Mutating a nanobody against the resolvase RuvC

The target is RuvC from Alphaproteobacteria, an enzyme that resolves Holliday junctions in DNA. The binding site spans helical surfaces and an adjoining loop, and it mixes hydrophobic side chains with lysines and arginines.

Target sequence: MLAIAPCTRGVAYACFEGPLSPVDWGLKRTKGKNKNVEGFKAVNALVERLQPDVIVLHEYALPGVRRSQRVRRLQHLIATYAHAQAIEVRRYTRRDIEKVFKKLGAATRYEIAQVIAGQVHAFGHRLPPPRKLWMTEDPRMTLFEAAALALTYFGERGLLPDEGP

The binder is a nanobody (VHH) of 120 residues, with the binding loops CDR1, CDR2 and CDR3.

Starting sequence: QVQLQESGGGLVQAGGSLRLSCAASGSIDNMLSMDWDRQAPGKQRELVATIFVGDFTLYADSVKGRFTISRDNAKNTVYLQMNSLKPEDTAVYYCNAISDDENDQLVIYWGQGTQVTVSS

Folding the sequences together gives this model.
């Protein structure tokens, strides 16, 4: 399973072989005038190397969801590519993600990242400090966007540990 | 500004073949895809084939197995090989290119079209 989160800085991704078992992750940065071409080439290389059976993406169709038109075009291109390769595509809204992480005790974007860092050993040292209101968000948060998609996929299938009473 | 020019249209008998070309007057930066569309008289324009960055392709169901899109990056040219042509393939065929500009805005380049006529 390969989770992909395109963003203004490039393409964040996380590949999992099991619910808490990441095998590759990162941010493929893009700059200059060829951002979507470079972003897509990065995804194509990831898919060729990792051979995922499913690609997990955000669902942007809901009212109030905001992403740049360029990022939306890149995500559409990735979805079209996955379909042409006969790779299953799963899409999650922000609400879908929130439902899964609420069961794990997280409500905010940062709390979701805290849960991911606590449950996925490889990500524990990658959690940035909480930002203050005047600060820009740390670029490392994009990894946790991709990881949140991945854990939502497994949580939907009942494969994540619960907090429990 | 880069311009697209289609060529290779004409009259052909049913069961025949044609190869359309779409030549760009220069390189298109940040090009995401090149498409062939067609429009028959009194009908809506429809997508025929697309070649994306990374050279993967999509086809309309009506042309799958008969048409092949390809490109030559050295010549800035996209081709549509049309085999086993049917009278229903009669249309004006248009080439399009889709890119992002330096301001991350969508840019569409349009060709003028080339007529394909398939006689029974």
């Amino acid at each position: 399973m390969l989770a992909i989160a395109p963003c203004t800085r490039g393409v964040a991704y996380a590949c999992f072989e099991g619910p808490l078992s990441p095998v590759d992750w990162g941010l493929k940065r893009t700059k200059g005038k060829n951002k979507n071409v470079e972003g897509f080439k990065a995804v194509n290389a990831l898919v060729e190397r990792l051979q995922p059976d499913v690609i997990v993406l955000h669902e942007y169709a809901l009212p109030g969801v905001r992403r740049s038109q360029r990022v939306r075009r890149l995500q559409h291109l990735i979805a079209t590519y996955a379909h042409a390769q006969a790779i299953e595509v799963r899409r999650y809204t922000r609400r879908d993600i929130e439902k899964v992480f609420k069961k794990l005790g997280a409500a905010t974007r940062y709390e979701i990242a805290q849960v991911i860092a606590g449950q996925v050993h490889a990500f524990g040292h990658r959690l940035p400090p909480p930002r203050k209101l005047w600060m820009t968000e740390d670029p490392r948060m994009t990894l946790f966007e991709a990881a949140a998609l991945a854990l939502t996929y497994f949580g939907e299938r009942g494969l994540l540990p619960d907090e429990g009473p | 500004q880069v311009q697209l020019q289609e060529s290779g249209g004409g009259l052909v008998q049913a069961g025949g073949s044609l190869r359309l070309s779409c030549a760009a007057s220069g390189s298109i930066d940040n090009m995401l895809s090149m498409d062939w569309d067609r429009q028959a008289p009194g009908k809506q324009r429809e997508l025929v084939a697309t070649i994306f960055v990374g050279d993967f392709t999509l086809y309309a169901d009506s042309v799958k197995g008969r048409f092949t899109i390809s490109r030559d990056n050295a010549k800035n040219t996209v081709y549509l090989q049309m085999n086993s042509l049917k009278p229903e393939d009669t249309a004006v065929y248009y080439c399009n290119a889709i890119s992002d500009d330096e301001n991350d805005q969508l840019v569409i380049y349009w060709g003028q079209g080339t007529q394909v006529t398939v006689s029974s």

Residues are numbered sequentially along each chain, without an antibody numbering scheme. Each candidate is made by mutating the template, meaning the best binder so far, and is compared with it. All structures, and all judgements of whether a mutation strengthens, weakens or preserves binding, are computed rather than measured.

What is L58D predicted to do to the interaction with the target?

Result: Nothing notable; the modelled interaction holds. L58 in CDR2 only grazes target T80, and aspartate does the same, although binder F56 loses its contact with target A84. Position 58 seems peripheral enough to accept a charge. The template is unchanged.

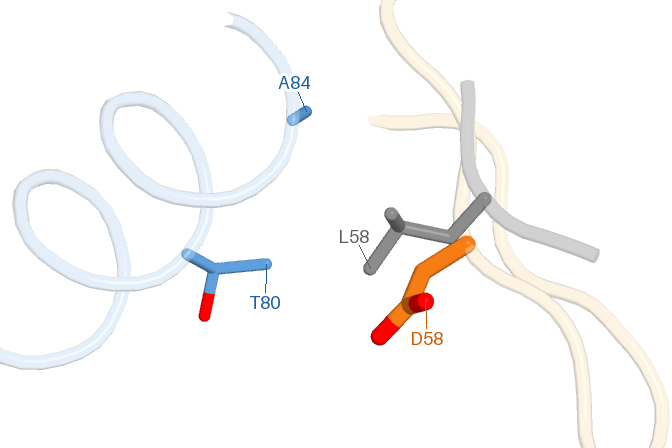
L58D beside target T80 and A84, with the old side chain in gray, the new one in orange and target residues in blue. Only one of the repeated predictions is pictured each time, with dashes for its possible hydrogen bonds; the text goes by what most predictions agree on, which may be fewer bonds.

Would a candidate with N30D, Q105G and L106E outcompete the template for the target?

Result: No, it is predicted to lose. In the template, N30 of CDR1 lies against target N34 and hydrogen bonds with it and with the backbone of target K33 and V37. In CDR3, L106 rests on target R73, which Q105 just brushes. The candidate cannot be placed reliably on the target, so its contacts are unknown, and no single mutation can be blamed.

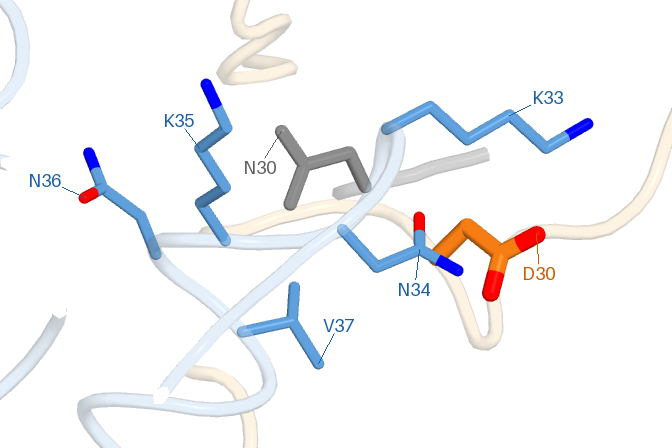
N30D overlaid on the template's pose, with target K33, N34, K35, N36 and V37.

If we introduce F52Q, F56N and L58R, should we expect the binder to improve?

Result: No, expect a steep decline. Binder F52 sits against target L77 and T80, while F56 nestles among target F40, L77, T80, Y81 and A84, with L58 at the margin. No dependable pose emerges for the candidate. A reasonable inference is that polar amides cover this largely hydrophobic patch poorly compared with aromatic rings, though the new arginine may also contribute.

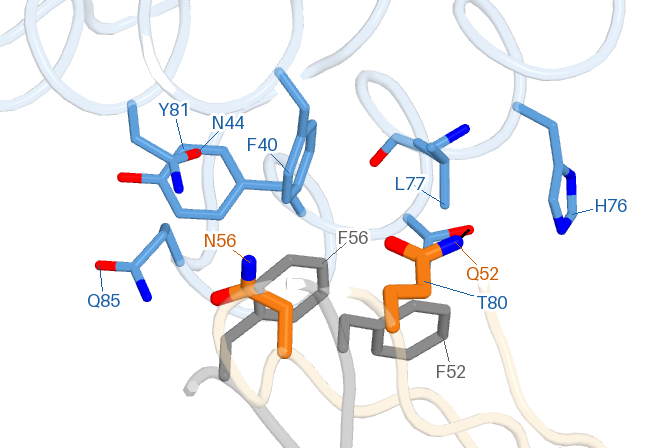
F56N and F52Q, with target residues including F40, L77, T80 and Y81.

In which direction, if any, does D29E move predicted binding?

Result: Upward; predicted binding improves greatly. D29 in CDR1 forms a salt bridge with target K33, whereas E29 has no lasting contact with the target. Binder N30 also loses its hydrogen bond to the backbone of target K33. Glutamate keeps the charge and adds a methylene group, but the contacts do not explain the gain. This candidate becomes the template.

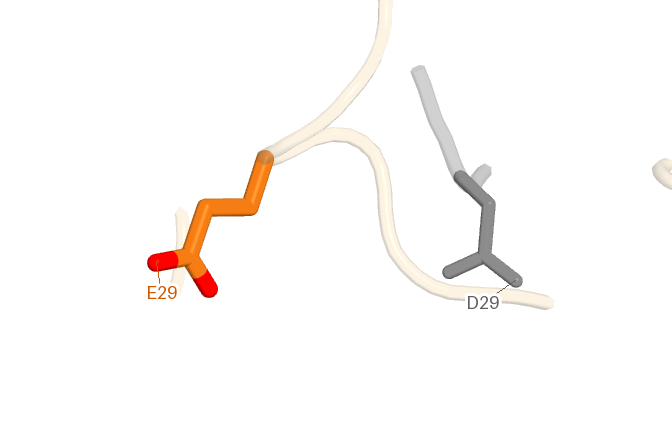
D29E, with the old binder overlaid on the new pose and no target residue near enough to draw.

What verdict would you give S99Q with L106R for binding the target?

Result: Favourable; predicted binding goes up. Position 99 in CDR3 makes no persistent contact as serine or glutamine, and R106 lies against target R73 as leucine did. Arginines can stack despite their like charges, which may make this pairing acceptable, but the contacts do not reveal which mutation helps. Both are carried forward.

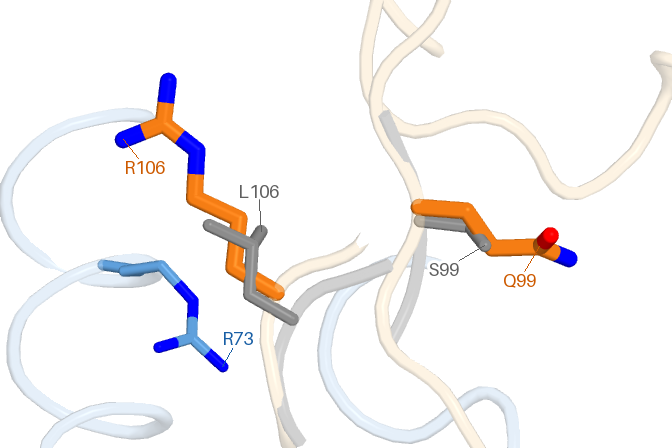
L106R and S99Q, with target R73.

How does predicted affinity respond to D100P?

Result: Predicted affinity falls sharply. D100 in CDR3 hydrogen bonds to target N36 and forms a salt bridge with target R73. With proline there, the binder has no convincing placement. Proline can supply neither side-chain interaction and also restricts the backbone, so lost polar contacts, a distorted loop or both could be responsible. The template keeps D100.

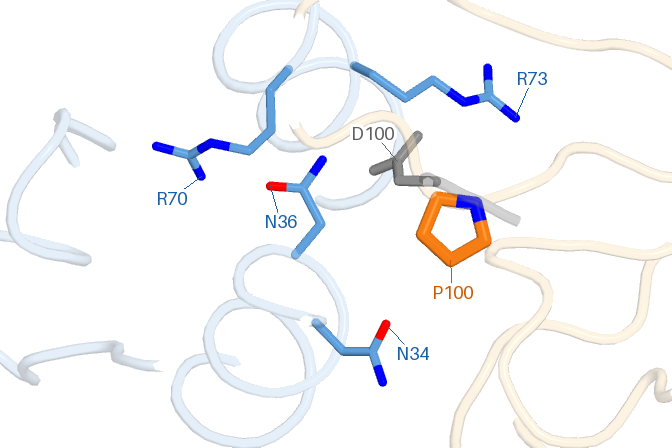
D100P, with target N34, N36, R70 and R73.

What are F52Y, V53P and G54V together predicted to do to the interaction?

Result: They tighten the modelled interaction. In CDR2, P53 keeps valine's contacts with target V37 and F40 and adds target K41. G54 only skimmed target F40, whereas V54 settles against target N44. Y52 stays on target L77 but gives up target T80. Broader coverage of the target helix bearing K41 and N44, perhaps with a loop stiffened by proline, may explain the gain, though the credit belongs to the group. All three mutations join the template.

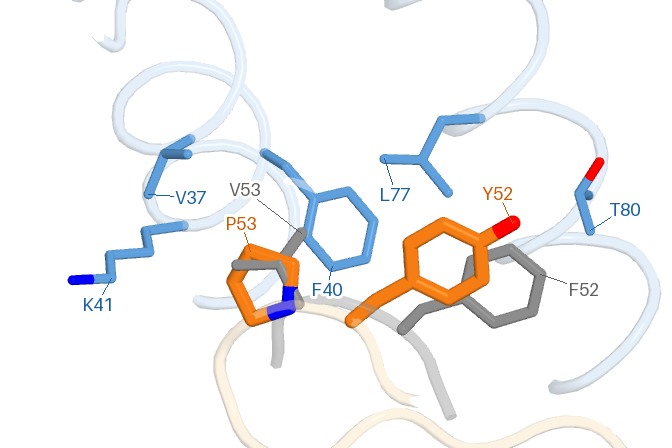
V53P and F52Y, with target V37, F40, K41, L77 and T80.

Would a candidate carrying V54P and F56N outcompete the template?

Result: No, it is predicted to lose by a wide margin. The mutations replace the valine lying against target N44 and the ring lying among target F40, L77, T80, Y81 and A84, and no trustworthy pose results. F56N again accompanies a large loss, suggesting that the ring matters, but consecutive prolines at binder positions 53 and 54 could also strain CDR2.

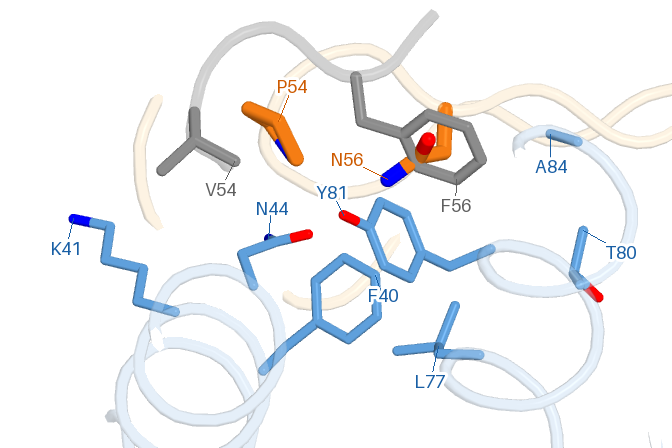
F56N and V54P, with target residues including F40, N44, L77 and Y81.

Should we expect improvement from introducing N30D, D55N and L58T?

Result: No, expect no meaningful change. Binder D30 hydrogen bonds to target N34 and rests against it, as the similarly shaped asparagine does. Position 55 has no stable contact before or after. T58 still grazes target T80, losing only leucine's faint touch on target A84. The main contacts survive, and the template stays.

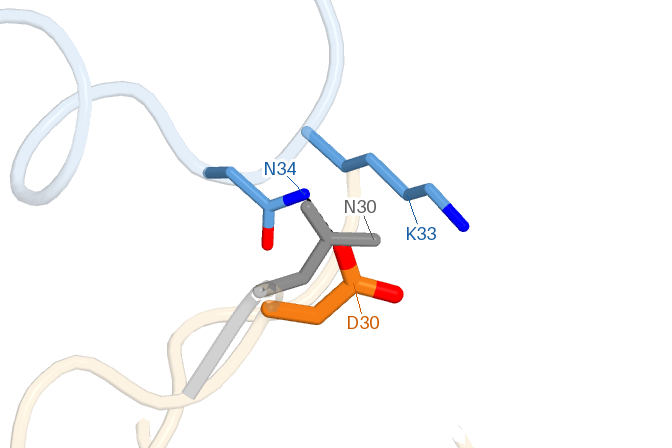
N30D, with target K33 and N34.

Which way, if any, does predicted binding move with just N30D and D55N?

Result: There is no directional change in the prediction. D30 preserves the hydrogen bond and close contact with target N34, and N55, like D55, does not engage the target. The outcome is the same with leucine or threonine at binder position 58, so L58T is unlikely to be masking a benefit in the previous candidate.

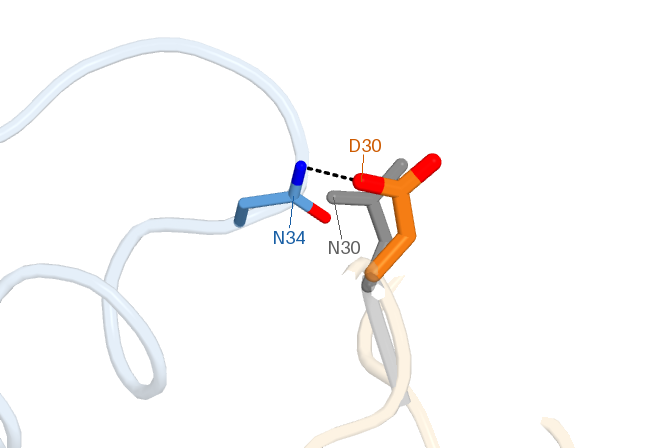
N30D beside target N34.

What is your verdict on N30D combined with I98D?

Result: Neutral; predicted binding is flat. Here D30 adds a salt bridge with target K33 to its contacts with target N34, while position 98 in CDR3 has no steady partner either way. Nearby, binder D100 gains contact with target R70, but D104 loses its backbone hydrogen bond to target R73, and the positive charge of binder R106 comes close to that same arginine. These gains and losses may cancel. Neither mutation is kept.

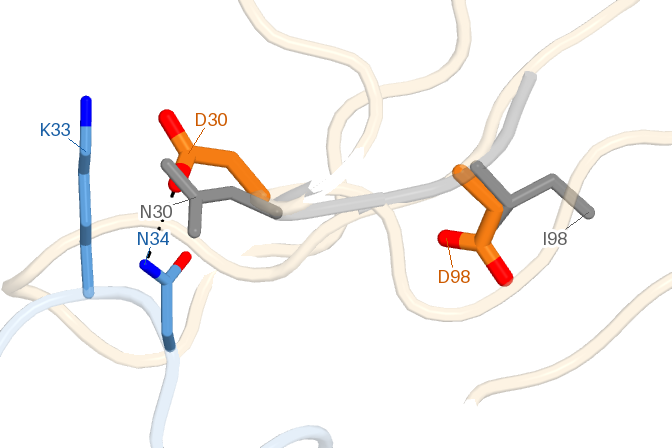
N30D and I98D, with target K33 and N34.

What happens to predicted affinity with N30D and Q105R?

Result: Predicted affinity holds steady. D30 again reproduces asparagine's contacts with target N34. Binder position 105 only brushes target R73 as either glutamine or arginine, probably too lightly for the added positive charge to matter. The template remains as it is.

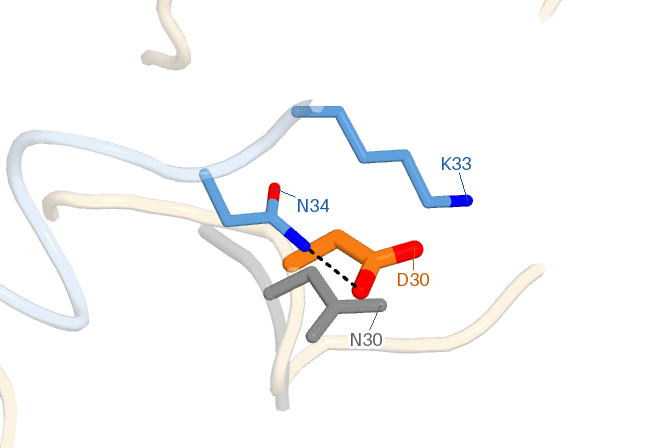
The N30D mutation near target K33 and N34.

What are L32S, D100E and D104N expected to do to the interaction?

Result: They loosen the modelled interaction. L32 in CDR1 fits against target N36, V37 and L77, but the small, polar serine scarcely reaches V37. D104 in CDR3 forms salt bridges with target K35 and R70 and a backbone hydrogen bond to target R73; neutral N104 retains only its packing against R70. E100 keeps the hydrogen bond to target N36 and the salt bridge with target R73, and also leans on that arginine, while binder V54 gains contact with target K41. The losses at positions 32 and 104 are the likelier causes, though neither is isolated.

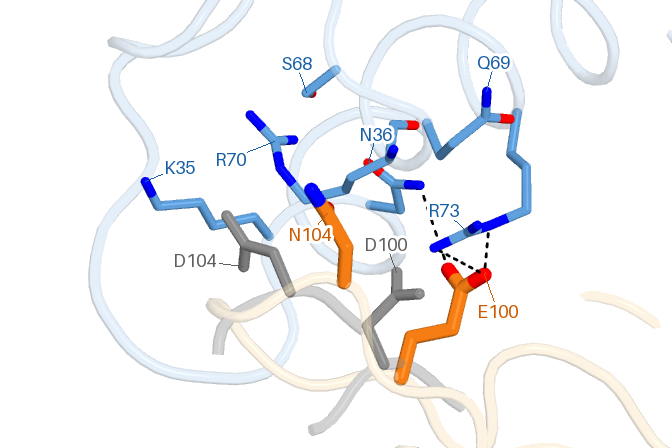
D104N and D100E, with target residues including K35, N36, R70 and R73.

Would a candidate with L32K, F56T and R106Y beat the template to the target?

Result: No, it is expected to lose heavily. Lysine puts a charge where L32 meets target N36, V37 and L77, threonine removes the ring from the patch around target F40 and Y81, and tyrosine replaces the arginine resting on target R73. The candidate's pose is too uncertain to interpret. Lost hydrophobic contact would fit the earlier declines involving positions 32 and 56, but R106Y may share the blame.

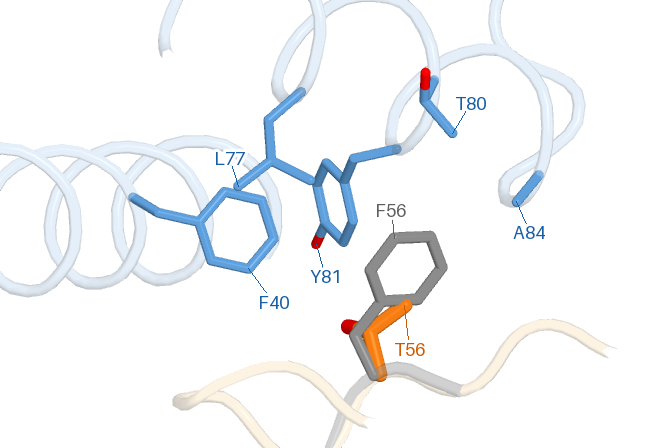
F56T overlaid on the template's pose, with target F40, L77, T80, Y81 and A84.

If we introduce N30D alone, should we expect a better binder?

Result: No, expect essentially the same binding. Aspartate and asparagine each hydrogen bond to target N34 and lie against it, so they appear interchangeable here. This suggests that the earlier decline with N30D, Q105G and L106E owes more to the CDR3 mutations, although that candidate comes from a different template. N30 stays.

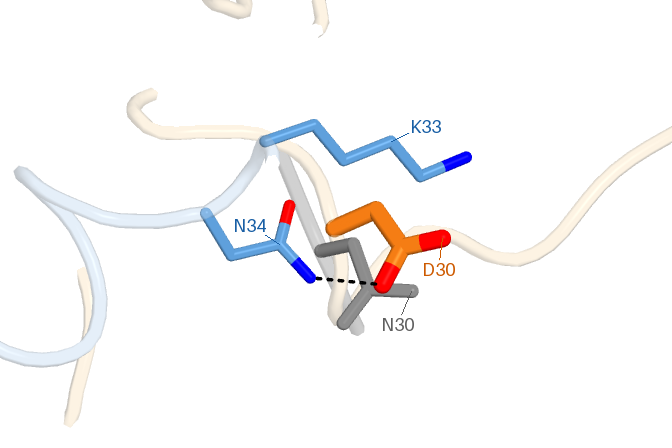
N30D, shown with target K33 and N34.

Does L58T on its own shift predicted binding, and if so, which way?

Result: Predicted binding moves in neither direction. Binder L58 lightly touches target T80 and A84, and threonine just reaches T80. As with aspartate earlier, a smaller, polar residue seems to cost little at the rim of the interface. The template keeps leucine.

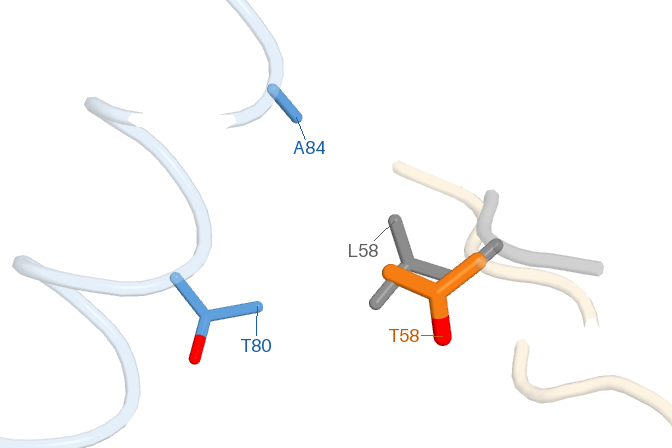
L58T, with target T80 and A84.

What verdict would you give P53I, D100S and Q105W?

Result: Strongly unfavourable; predicted binding goes far down. S100 loses the hydrogen bond to target N36 and the salt bridge with target R73, and merely skims target K33, N34 and N36. I53 keeps target V37 and K41 but loses F40, while W105, like glutamine, hardly meets target R73.

The effects spread. Binder N30 and L32 no longer fit against target N34 and N36, respectively, and D104 loses its salt bridge with target K35. New contacts from binder Y52 and V54 to target F40, and from V54 to target K41, apparently do not compensate. Given the D100P result, losing the acid at position 100 is the leading suspect, though the other mutations may contribute.

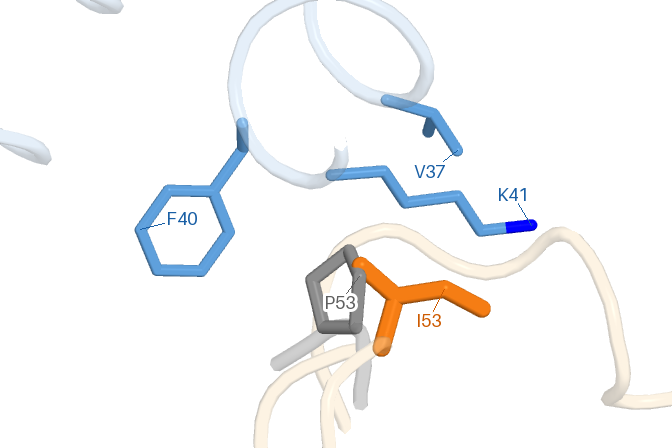
P53I, with target V37, F40 and K41.

How does predicted affinity respond to M31F with D55N?

Result: Predicted affinity stays level. Position 31 in CDR1 only grazes target V37 as methionine or phenylalanine, and position 55 still has no steady contact. The added ring seems to find no new surface to cover, and neither mutation is adopted.

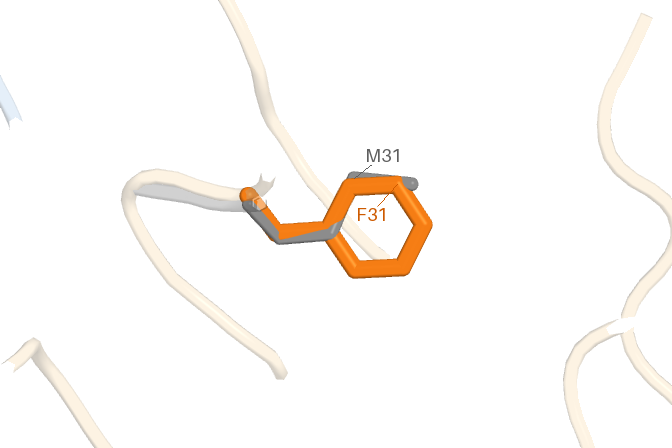
M31F, with no target residue close enough to be drawn.

The best design overall carries D29E, F52Y, V53P, G54V, S99Q and L106R. It is predicted to bind far better than the starting nanobody, and its interface is modelled with confidence.

Final sequence: QVQLQESGGGLVQAGGSLRLSCAASGSIENMLSMDWDRQAPGKQRELVATIYPVDFTLYADSVKGRFTISRDNAKNTVYLQMNSLKPEDTAVYYCNAIQDDENDQRVIYWGQGTQVTVSS

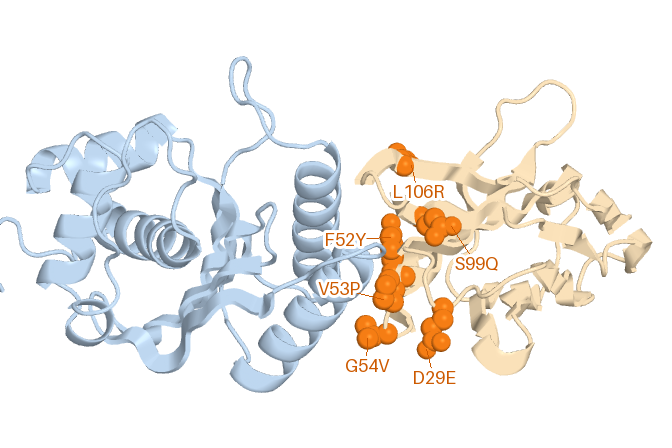
The whole final complex, with the target in pale blue, the binder in pale orange and the side chains that differ from the start as orange spheres.

The predictions favor a binder that covers the target's hydrophobic patch with nonpolar and aromatic side chains. Binder F56 lies among target F40, L77, T80, Y81 and A84, supported by Y52 on target L77 and L32 on target N36, V37 and L77. Compact P53 and V54, favored as a set with Y52, extend the coverage to target K41 and N44.

At the basic part of the site, they favor acids at binder positions 100 and 104, with D100 engaging target N36 and R73, and D104 pairing with target K35 and R70. Binder position 30 can meet target N34 with either asparagine or aspartate. Glutamate at binder position 29 and the Q99 and R106 pair are also preferred, for reasons the contacts leave open, while the substitutions at 31, 55 and 98, and aspartate or threonine at 58, appear to offer little.

The predictions argue most directly against proline at binder position 100. With less certainty, because these mutations come in groups, they also discourage removing the negative charge at 100 or 104 and replacing L32 or F56 with polar or charged residues.